# Mutating a minibinder against an HxlR family regulator

The target is an HxlR family transcriptional regulator from Bacillales.

Target sequence: MSDKLREEIKERILNNDYHCEKELTLSIISGKWKVVILWHLGVEGPHRFSELQRLFPKISHKILSNQLRELMEDGIVHREVFPEVPPKVEYSMTALGMTLLPIVELMYEWGKKRIDQIKQESNEKNNEVISDDLNSDAAKVKHQSRI

Starting binder sequence: SEFRVPYLERLLKLLMQHILFIVKRYEKARRASGGDDASEKVVRSIRKQLIDPIELIKAELAELEALTPPEDFADLKKDVEDVISAAEDVLNSN

Predicted starting complex, target first:
């Protein structure tokens, strides 16, 4: 259980076929969706597949299923079937999976600060253009992404 | 390393939240159980989910204790110990 990891990744590690330990971390969390899935499961608790699908309406069923399967194969996510009628299937963070959350939080914090800097620089440029242009009528669009 | 202490402090807080979520789910499932076999299986499954997080939070607290003076995290240590105690009461209940 503590050694759950996809076989091709495990073989590379056991054969010392890697340059840096960060490569393991990246192979576990790489991809558009895994980090945000882990955040929701870790902070909000267990989810059904359909609940995850609703959080990410642009992800296909196939891609979400593949992302969850890889996370389960790597020992990060657990799938539980409860014997209700009909059966309830939930996805949750394992204890090992919880150890990734501080890393995910730092990724968020760095990204948030960088986004704020870019928006501040854009606002300062727009203010300079407006002060130089007596006929400025451009509308500013605010954009904020969080996942 | 220098990065290990802040990492452990944040991990301990997240593990406390995780454990308390499981305890709350256990209490709800226990109150809702009518004693039938399916309900009792749900209760036992949730109770078992405490085993690994309790072992982990204990190990991570011990590592933090080895890396920094206890006065630097006394409030966090107390909170973690209280959560462990509450979770172990659930795990060991008859």
């Amino acid at each position: 259980m503590s050694d759950k990891l996809r076989e091709e990744i495990k073989e590379r590690i056991l054969n010392n076929d890697y340059h840096c330990e960060k490569e393991l971390t990246l192979s576990i969390i790489s991809g558009k969706w895994k980090v945000v899935i882990l955040w929701h499961l870790g902070v909000e608790g267990p989810h059904r597949f359909s609940e995850l699908q609703r959080l990410f309406p642009k992800i296909s069923h196939k891609i979400l299923s593949n992302q969850l399967r890889e996370l389960m194969e790597d020992g990060i996510v657990h799938r539980e079937v409860f014997p209700e009628v009909p059966p309830k299937v939930e996805y949750s963070m394992t204890a090992l999976g919880m150890t990734l959350l501080p890393i995910v939080e730092l990724m968020y914090e760095w990204g948030k600060k960088r986004i704020d800097q870019i928006k501040q620089e854009s606002n300062e440029k727009n203010n300079e253009v407006i002060s130089d242009d007596l006929n400025s009528d451009a509308a500013k669009v605010k954009h904020q992404s969080r996942i | 390393s220098e990065f290990r202490v802040p990492y452990l402090e944040r991990l301990l807080k997240l593990l406390m939240q995780h454990i308390l979520f499981i305890v709350k789910r256990y209490e709800k499932a226990r109150r809702a159980s009518g004693g039938d076999d399916a309900s009792e299986k749900v209760v036992r499954s949730i109770r078992k989910q405490l085993i690994d997080p309790i072992e982990l939070i204990k190990a991570e607290l011990a590592e933090l204790e080895a890396l920094t003076p206890p006065e630097d995290f006394a409030d966090l240590k107390k909170d973690v110990e209280d959560v462990i105690s509450a979770a172990e009461d659930v795990l060991n209940s008859n």

All structures and binding effects here are computed, not measured, and may be mistaken.

## Mutant 1

Do p.Tyr7Phe, p.Val42Tyr and p.Asp52Ile make the binder stick better than the baseline, the best design so far?

Prediction: No, binding is much worse, so the starting design remains the baseline. The mutant cannot be placed reliably on the target. In the binder's first helix, Tyr7 rests on target Pro102 and hydrogen-bonds to the backbone of target Thr99, and phenylalanine lacks its hydroxyl. The second-helix mutations could also contribute: Val42 lies against target Phe82 and Pro83, while Asp52 grazes target Ala95.

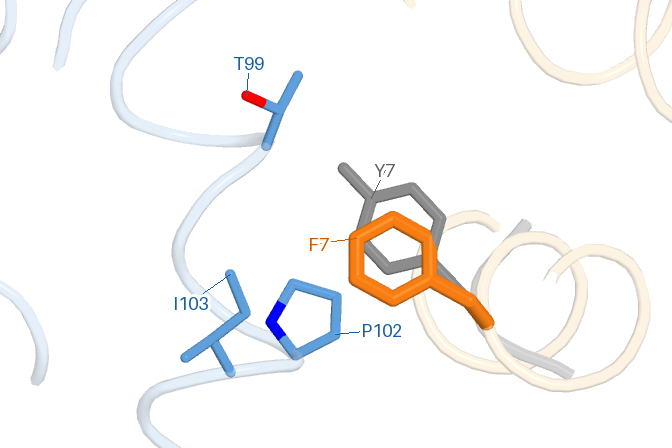
Binder p.Tyr7Phe beside target Thr99, Pro102 and Ile103, with the old side chain gray, the new one orange and target residues blue. Here and below, any dashes link polar atoms that lie close in one sampled model; the description keeps to bonds found in a majority of the models.

## Mutant 2

In the model, do p.Gln49Arg and p.Leu56Ile tighten or loosen the complex?

Prediction: They loosen it, and both are dropped. Binder Arg49 reaches target His78, and Ile56 keeps leucine's contact with target Ala95 while adding Met1. However, binder Leu15 loses target Met98 and binder Lys41 loses target Pro83, which may outweigh those gains.

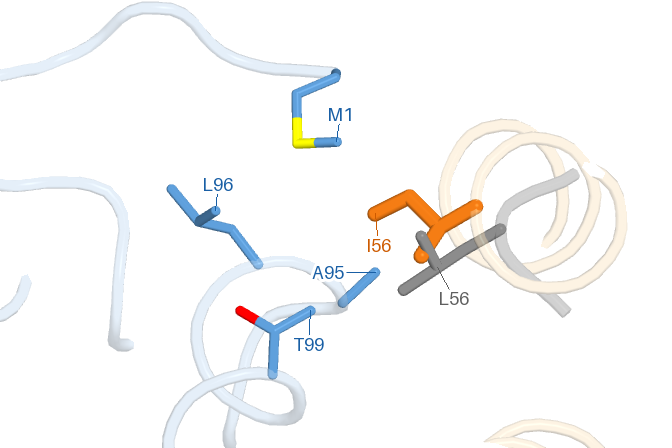
Binder p.Leu56Ile with target Met1, Ala95, Leu96 and Thr99.

## Mutant 3

Would a mutant carrying p.Tyr7Trp and p.Leu14Gly bind better or worse than the baseline?

Prediction: Far worse, with no dependable bound arrangement. Binder Leu14 covers Leu101 and Pro102 on a target helix. Glycine removes that hydrophobic cover and tends to weaken helices, while tryptophan replaces Tyr7's hydroxyl-bearing ring with a bulkier one. Either could be responsible.

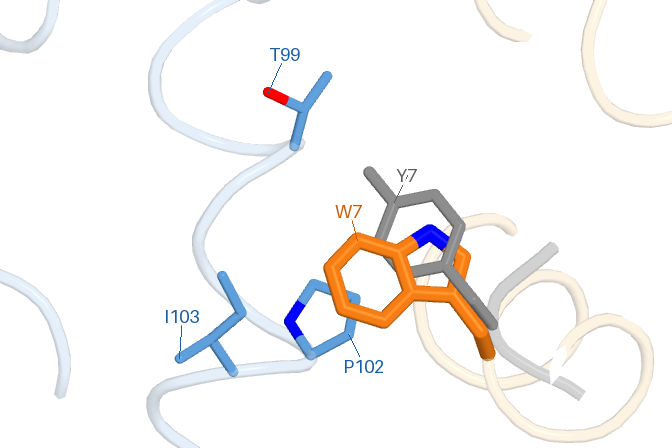
Binder p.Tyr7Trp with target Thr99, Pro102 and Ile103.

## Mutant 4

What is the expected outcome of p.Leu14Ile with p.Arg25Glu?

Prediction: Probably diminished binding. Binder Ile14 still meets target Leu101 and Pro102, but binder Leu15 loses target Met98. Further along the first helix, Arg25 forms a salt bridge with target Glu90, despite the nearby positive Lys88. Glutamate reverses the charge and makes no lasting contact, a plausible cost.

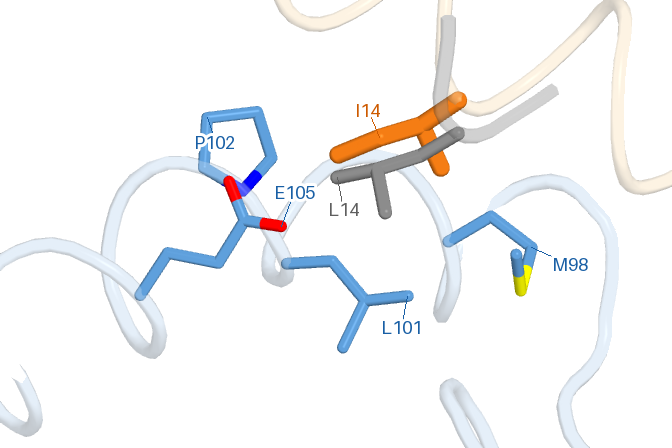
Binder p.Leu14Ile with target Met98, Leu101, Pro102 and Glu105.

## Mutant 5

How do p.Leu14Gln, p.Phe21Met and p.Arg25Tyr affect the bound state?

Prediction: It is destabilised. Binder Gln14 hydrogen-bonds to target Glu105 but gives up Pro102. Binder Met21 lies against the target's Gly45–Pro46 loop, which Phe21 only brushes, and Tyr25 trades the Glu90 salt bridge for Pro46. The new contacts apparently fail to repay the losses.

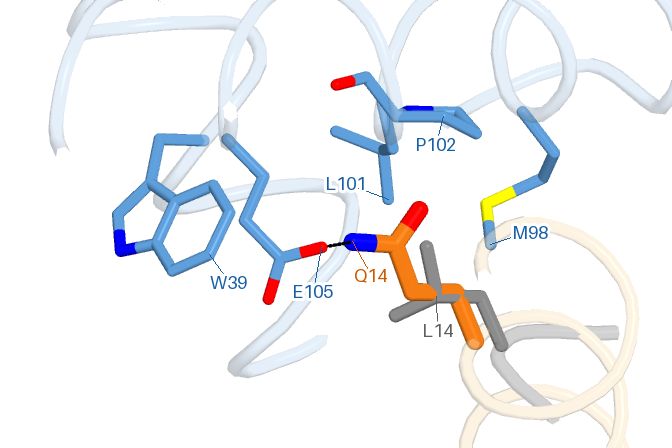
Binder p.Leu14Gln with target Trp39, Met98, Leu101, Pro102 and Glu105.

## Mutant 6

Do p.Leu11Asn, p.Phe21Met and p.Asp52Ser help the binder hold on?

Prediction: No, they weaken binding. Binder Leu11 spans target Thr99 and Pro102, whereas polar asparagine keeps only Thr99. Binder Met21 reaches target Pro46, Ser52 stays peripheral, and Leu15 shifts from target Met98 to Ala95. Poorer hydrophobic cover of the target helix is a possible cause.

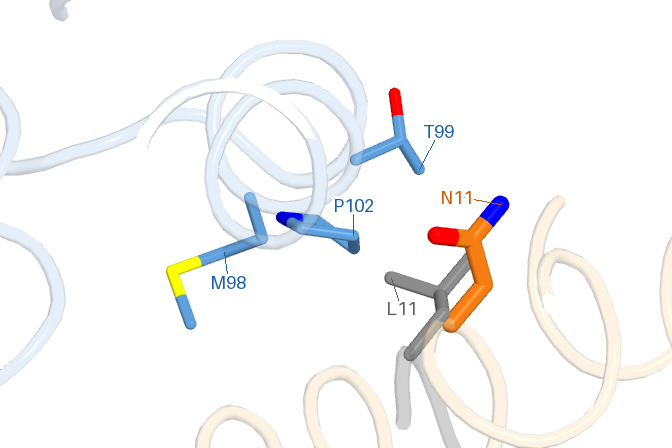
Binder p.Leu11Asn with target Met98, Thr99 and Pro102.

## Mutant 7

Is the modelled complex tighter or looser with p.Phe3Met, p.Lys13Gln and p.Arg25Met?

Prediction: Looser. Binder positions 3 and 13 have no persistent target contact before or after. Binder Met25 touches target Pro46 but, being uncharged, cannot pair with Glu90. That loss is the likeliest explanation, although the other mutations could affect the binder's own helix.

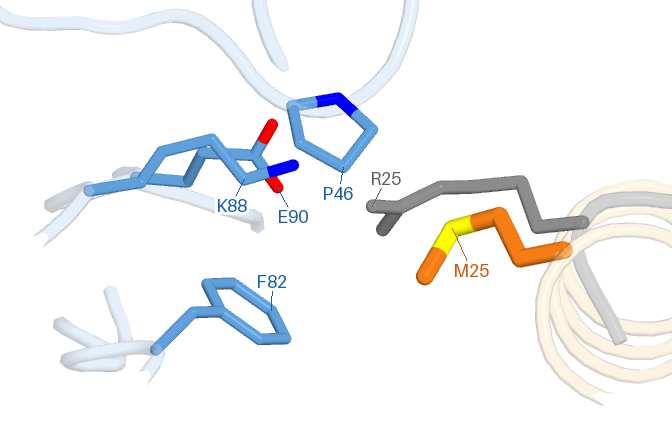
Binder p.Arg25Met with target Pro46, Phe82, Lys88 and Glu90.

## Mutant 8

Would p.Leu11Met, p.Leu14Gln and p.Arg25Glu together bind better or worse than the baseline?

Prediction: Much worse, and the model finds no trustworthy placement. Both binder leucines against target Pro102 change, one to a polar residue, while the partner of target Glu90 turns negative. Disturbing both regions at once may be too much.

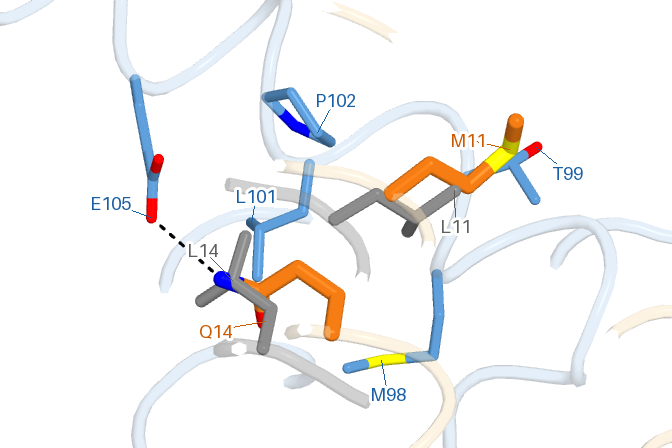
Binder p.Leu14Gln and p.Leu11Met with target Met98, Thr99, Leu101, Pro102 and Glu105.

## Mutant 9

What should we expect from p.Leu11Val, p.Leu14Glu and p.Ala38Asp?

Prediction: Probably greatly diminished binding, with the docking left uncertain. Valine shortens binder position 11, and Glu14 would bring negative charge to a hydrophobic patch beside target Glu105. Asp38 adds charge where the binder's second helix skims target Pro83. Their effects cannot be separated.

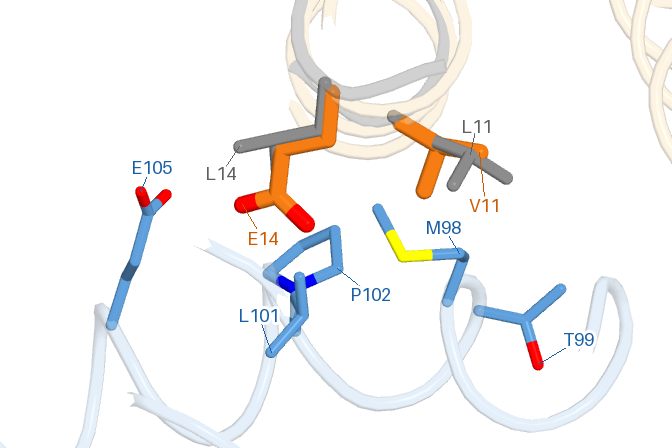
Binder p.Leu14Glu and p.Leu11Val, overlaid on the baseline's pose, with target Met98, Thr99, Leu101, Pro102 and Glu105.

## Mutant 10

How would you characterise the impact of p.Phe21Tyr and p.Asp52Glu on the bound state?

Prediction: The bound state is destabilised. Binder Tyr21 sits more fully against target Gly45 and Pro46, and Glu52, like aspartate, only grazes target Ala95. Binder Val42 loses target Pro83, but the contacts offer no clear explanation.

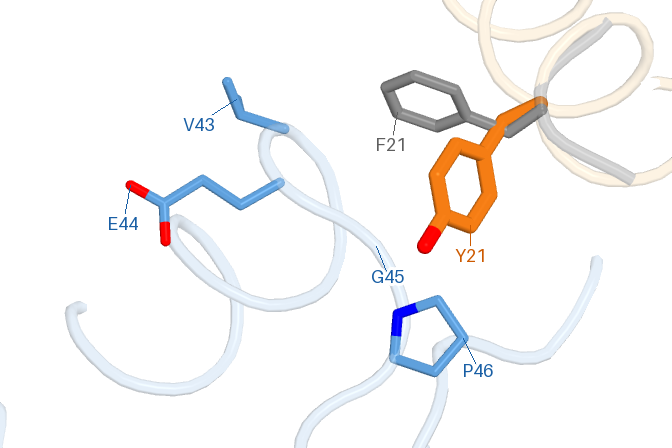
Binder p.Phe21Tyr with target Val43, Glu44, Gly45 and Pro46.

## Mutant 11

Does the binder stick better with p.Leu14Met and p.Leu15Tyr?

Prediction: No, far worse, and no convincing complex emerges. Methionine keeps binder position 14 hydrophobic but is more flexible. Tyrosine may be too bulky where binder Leu15 meets target Met98, although neither mutation is tested alone.

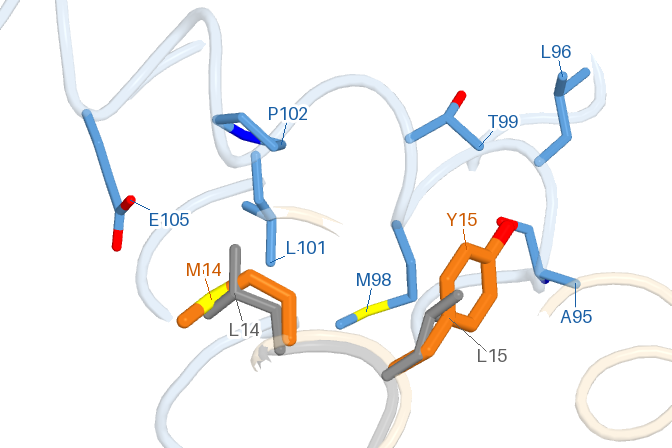
Binder p.Leu14Met and p.Leu15Tyr, overlaid on the baseline's pose, with target residues including Ala95, Met98, Leu101 and Pro102.

## Mutant 12

Do p.Arg25Leu and p.Asp37Glu tighten or loosen the computed complex?

Prediction: They loosen it greatly. Binder Leu25 loses the salt bridge to target Glu90 and finds no replacement, while position 37 stays off the interface. Every mutant lacking Arg25 has fared worse, suggesting that its charge and reach matter, though contacts alone do not explain so large a drop.

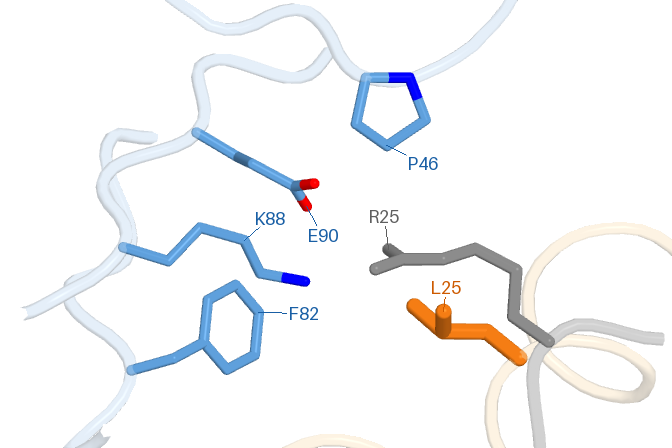
Binder p.Arg25Leu with target Pro46, Phe82, Lys88 and Glu90.

## Mutant 13

Would p.Arg10Gln with p.Leu56Gln bind better or worse than the baseline?

Prediction: Far worse, with no reliable binding position. Binder Arg10 lies over target Pro102 and forms a salt bridge with Glu105, which neutral glutamine cannot do. Gln56 makes the binder's hydrophobic contact with target Ala95 polar. Both changes plausibly hurt.

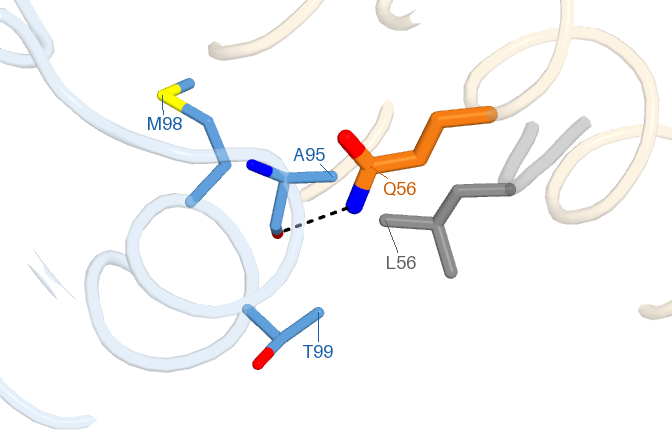
Binder p.Leu56Gln with target Ala95, Met98 and Thr99.

## Mutant 14

What is the expected outcome of p.Tyr7Glu and p.Asp52Tyr?

Prediction: Probably much weaker binding, and the model cannot settle on a complex. Glutamate removes the binder's ring from target Pro102, while Tyr52 adds bulk near target Ala95. Tyr7 looks important, though each replacement has come with other mutations. The starting design is still the baseline.

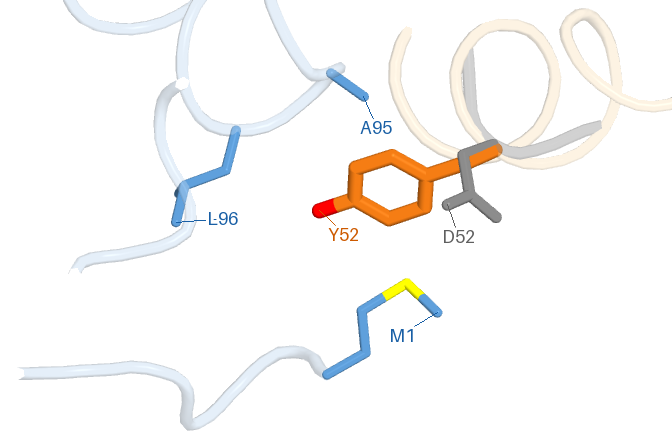
Binder p.Asp52Tyr, overlaid on the baseline's pose, with target Met1, Ala95 and Leu96.

## Mutant 15

What do p.Leu14Phe, p.Lys28Arg and p.Val42Thr do to the bound state?

Prediction: They stabilise it, and all three enter the new baseline. Binder Phe14 keeps target Leu101 and Pro102 and extends to Trp39 and Glu105. Its broad ring may fill space that leucine and the earlier replacements cannot. Binder Thr42 retains target Phe82 but releases Pro83, and Arg28 makes no lasting contact. Phe14 is the most plausible contributor, but its effect is not isolated.

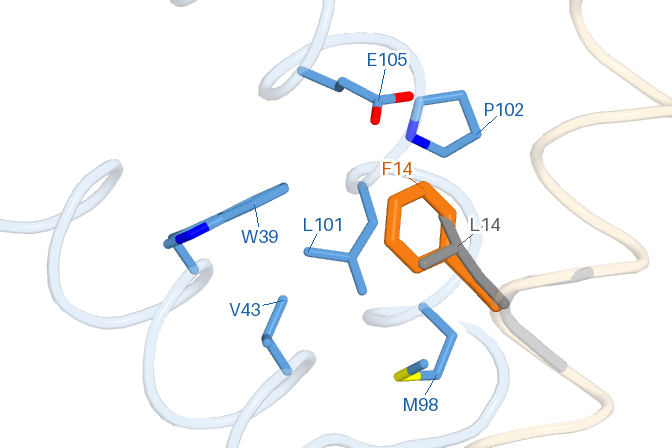
Binder p.Leu14Phe with target Trp39, Val43, Met98, Leu101, Pro102 and Glu105.

## Mutant 16

Do p.Ile46Thr and p.Ala86Gly improve on this baseline's binding?

Prediction: No, binding is worse, and both are discarded. Smaller, more polar Thr46 loses the binder's light touch on target Phe82. Gly86, away from the interface, may weaken the binder's third helix. A new salt bridge between binder Arg10 and target Glu109 apparently does not compensate.

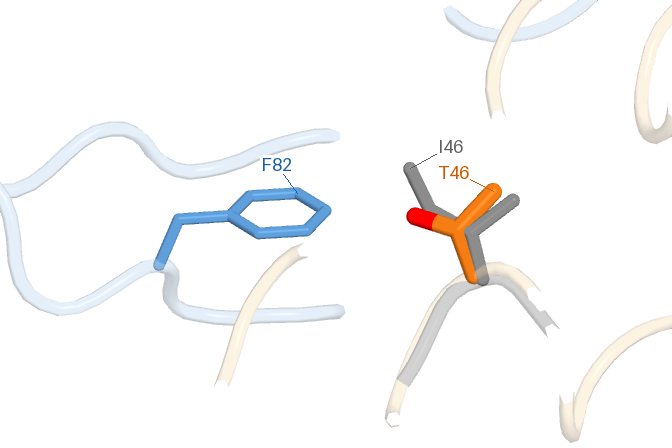
Binder p.Ile46Thr with target Phe82.

## Mutant 17

In the model, do p.Pro53Ala and p.Asp82Ala tighten or loosen the complex?

Prediction: They tighten it, and both join the baseline. Binder Ala53 touches target Ala95 less than proline does, and Ala82 is off the interface, so the benefit is probably indirect. Alanine favors helices, and removing proline may let the second helix settle differently. Elsewhere, binder Phe21 gains target Val43 and Glu44, while Arg25 gains target Pro46 and escapes the like charge of Lys88.

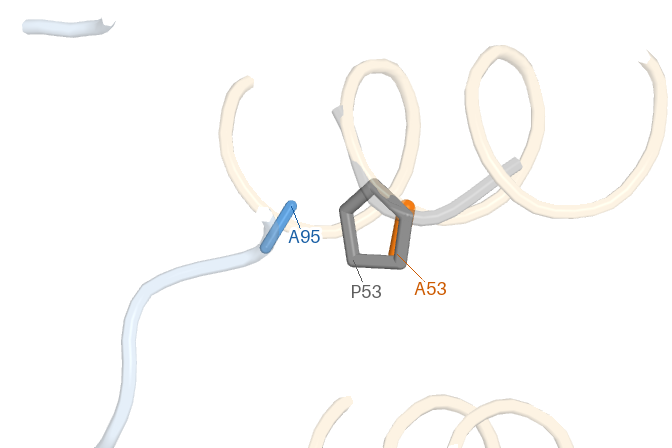
Binder p.Pro53Ala with target Ala95.

## Mutant 18

Would p.Phe14Ile, p.Phe21Met and p.Ile46Arg bind better or worse than the baseline?

Prediction: Far worse, so none is kept. Binder Ile14 gains target Met98 but loses Trp39 and Glu105. Binder Met21 gives up target Val43, Glu44 and Gly45, merely brushing Pro46. Binder Arg46 keeps target Phe82 and adds a salt bridge to Glu80, which seemingly cannot offset losing both aromatic rings.

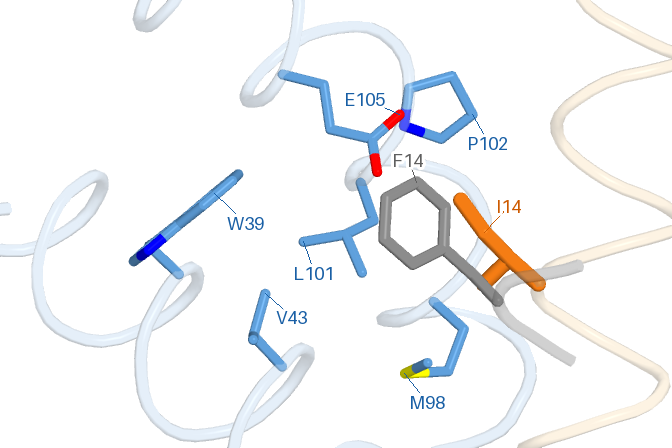
Binder p.Phe14Ile with target Trp39, Val43, Met98, Leu101, Pro102 and Glu105.

## What this target wants

The best design is mutant 17, carrying p.Leu14Phe, p.Lys28Arg, p.Val42Thr, p.Pro53Ala and p.Asp82Ala. It is predicted to bind far better than the start, with a confidently modelled interface.

Final binder sequence: SEFRVPYLERLLKFLMQHILFIVKRYERARRASGGDDASEKTVRSIRKQLIDAIELIKAELAELEALTPPEDFADLKKDVEAVISAAEDVLNSN

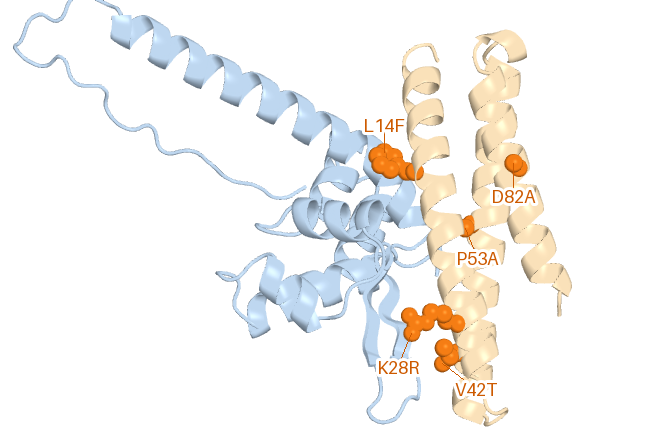
The final complex, with the target pale blue, the binder pale orange and side chains that differ from the start as orange spheres.

The predictions favor hydrophobic cover of the target helix from Met98 to Pro102, supplied by binder Tyr7, Leu11, Phe14 and Leu15, with His18 alongside. Tyr7 also hydrogen-bonds to the backbone of target Thr99, and Phe14 reaches target Trp39. Binder Phe21 provides another ring against target Val43 to Gly45. Long, positive side chains suit binder positions 10 and 25, pairing with target Glu105 and Glu90.

On the binder's second helix, the models favor hydrophobic Ile46 against target Phe82 and Leu56 against Ala95. Polar Thr42, Ser45 and Gln49 hydrogen-bond to the target strand spanning His78 to Val81. Alanines at binder positions 53 and 82 are favored as a pair.

Since mutations come in groups, individual preferences remain inferences. The predictions argue against replacing Tyr7 or either salt-bridging arginine, putting small or polar residues at 11 or 14, adding bulk at 15, and trading the phenylalanine rings for new contacts elsewhere.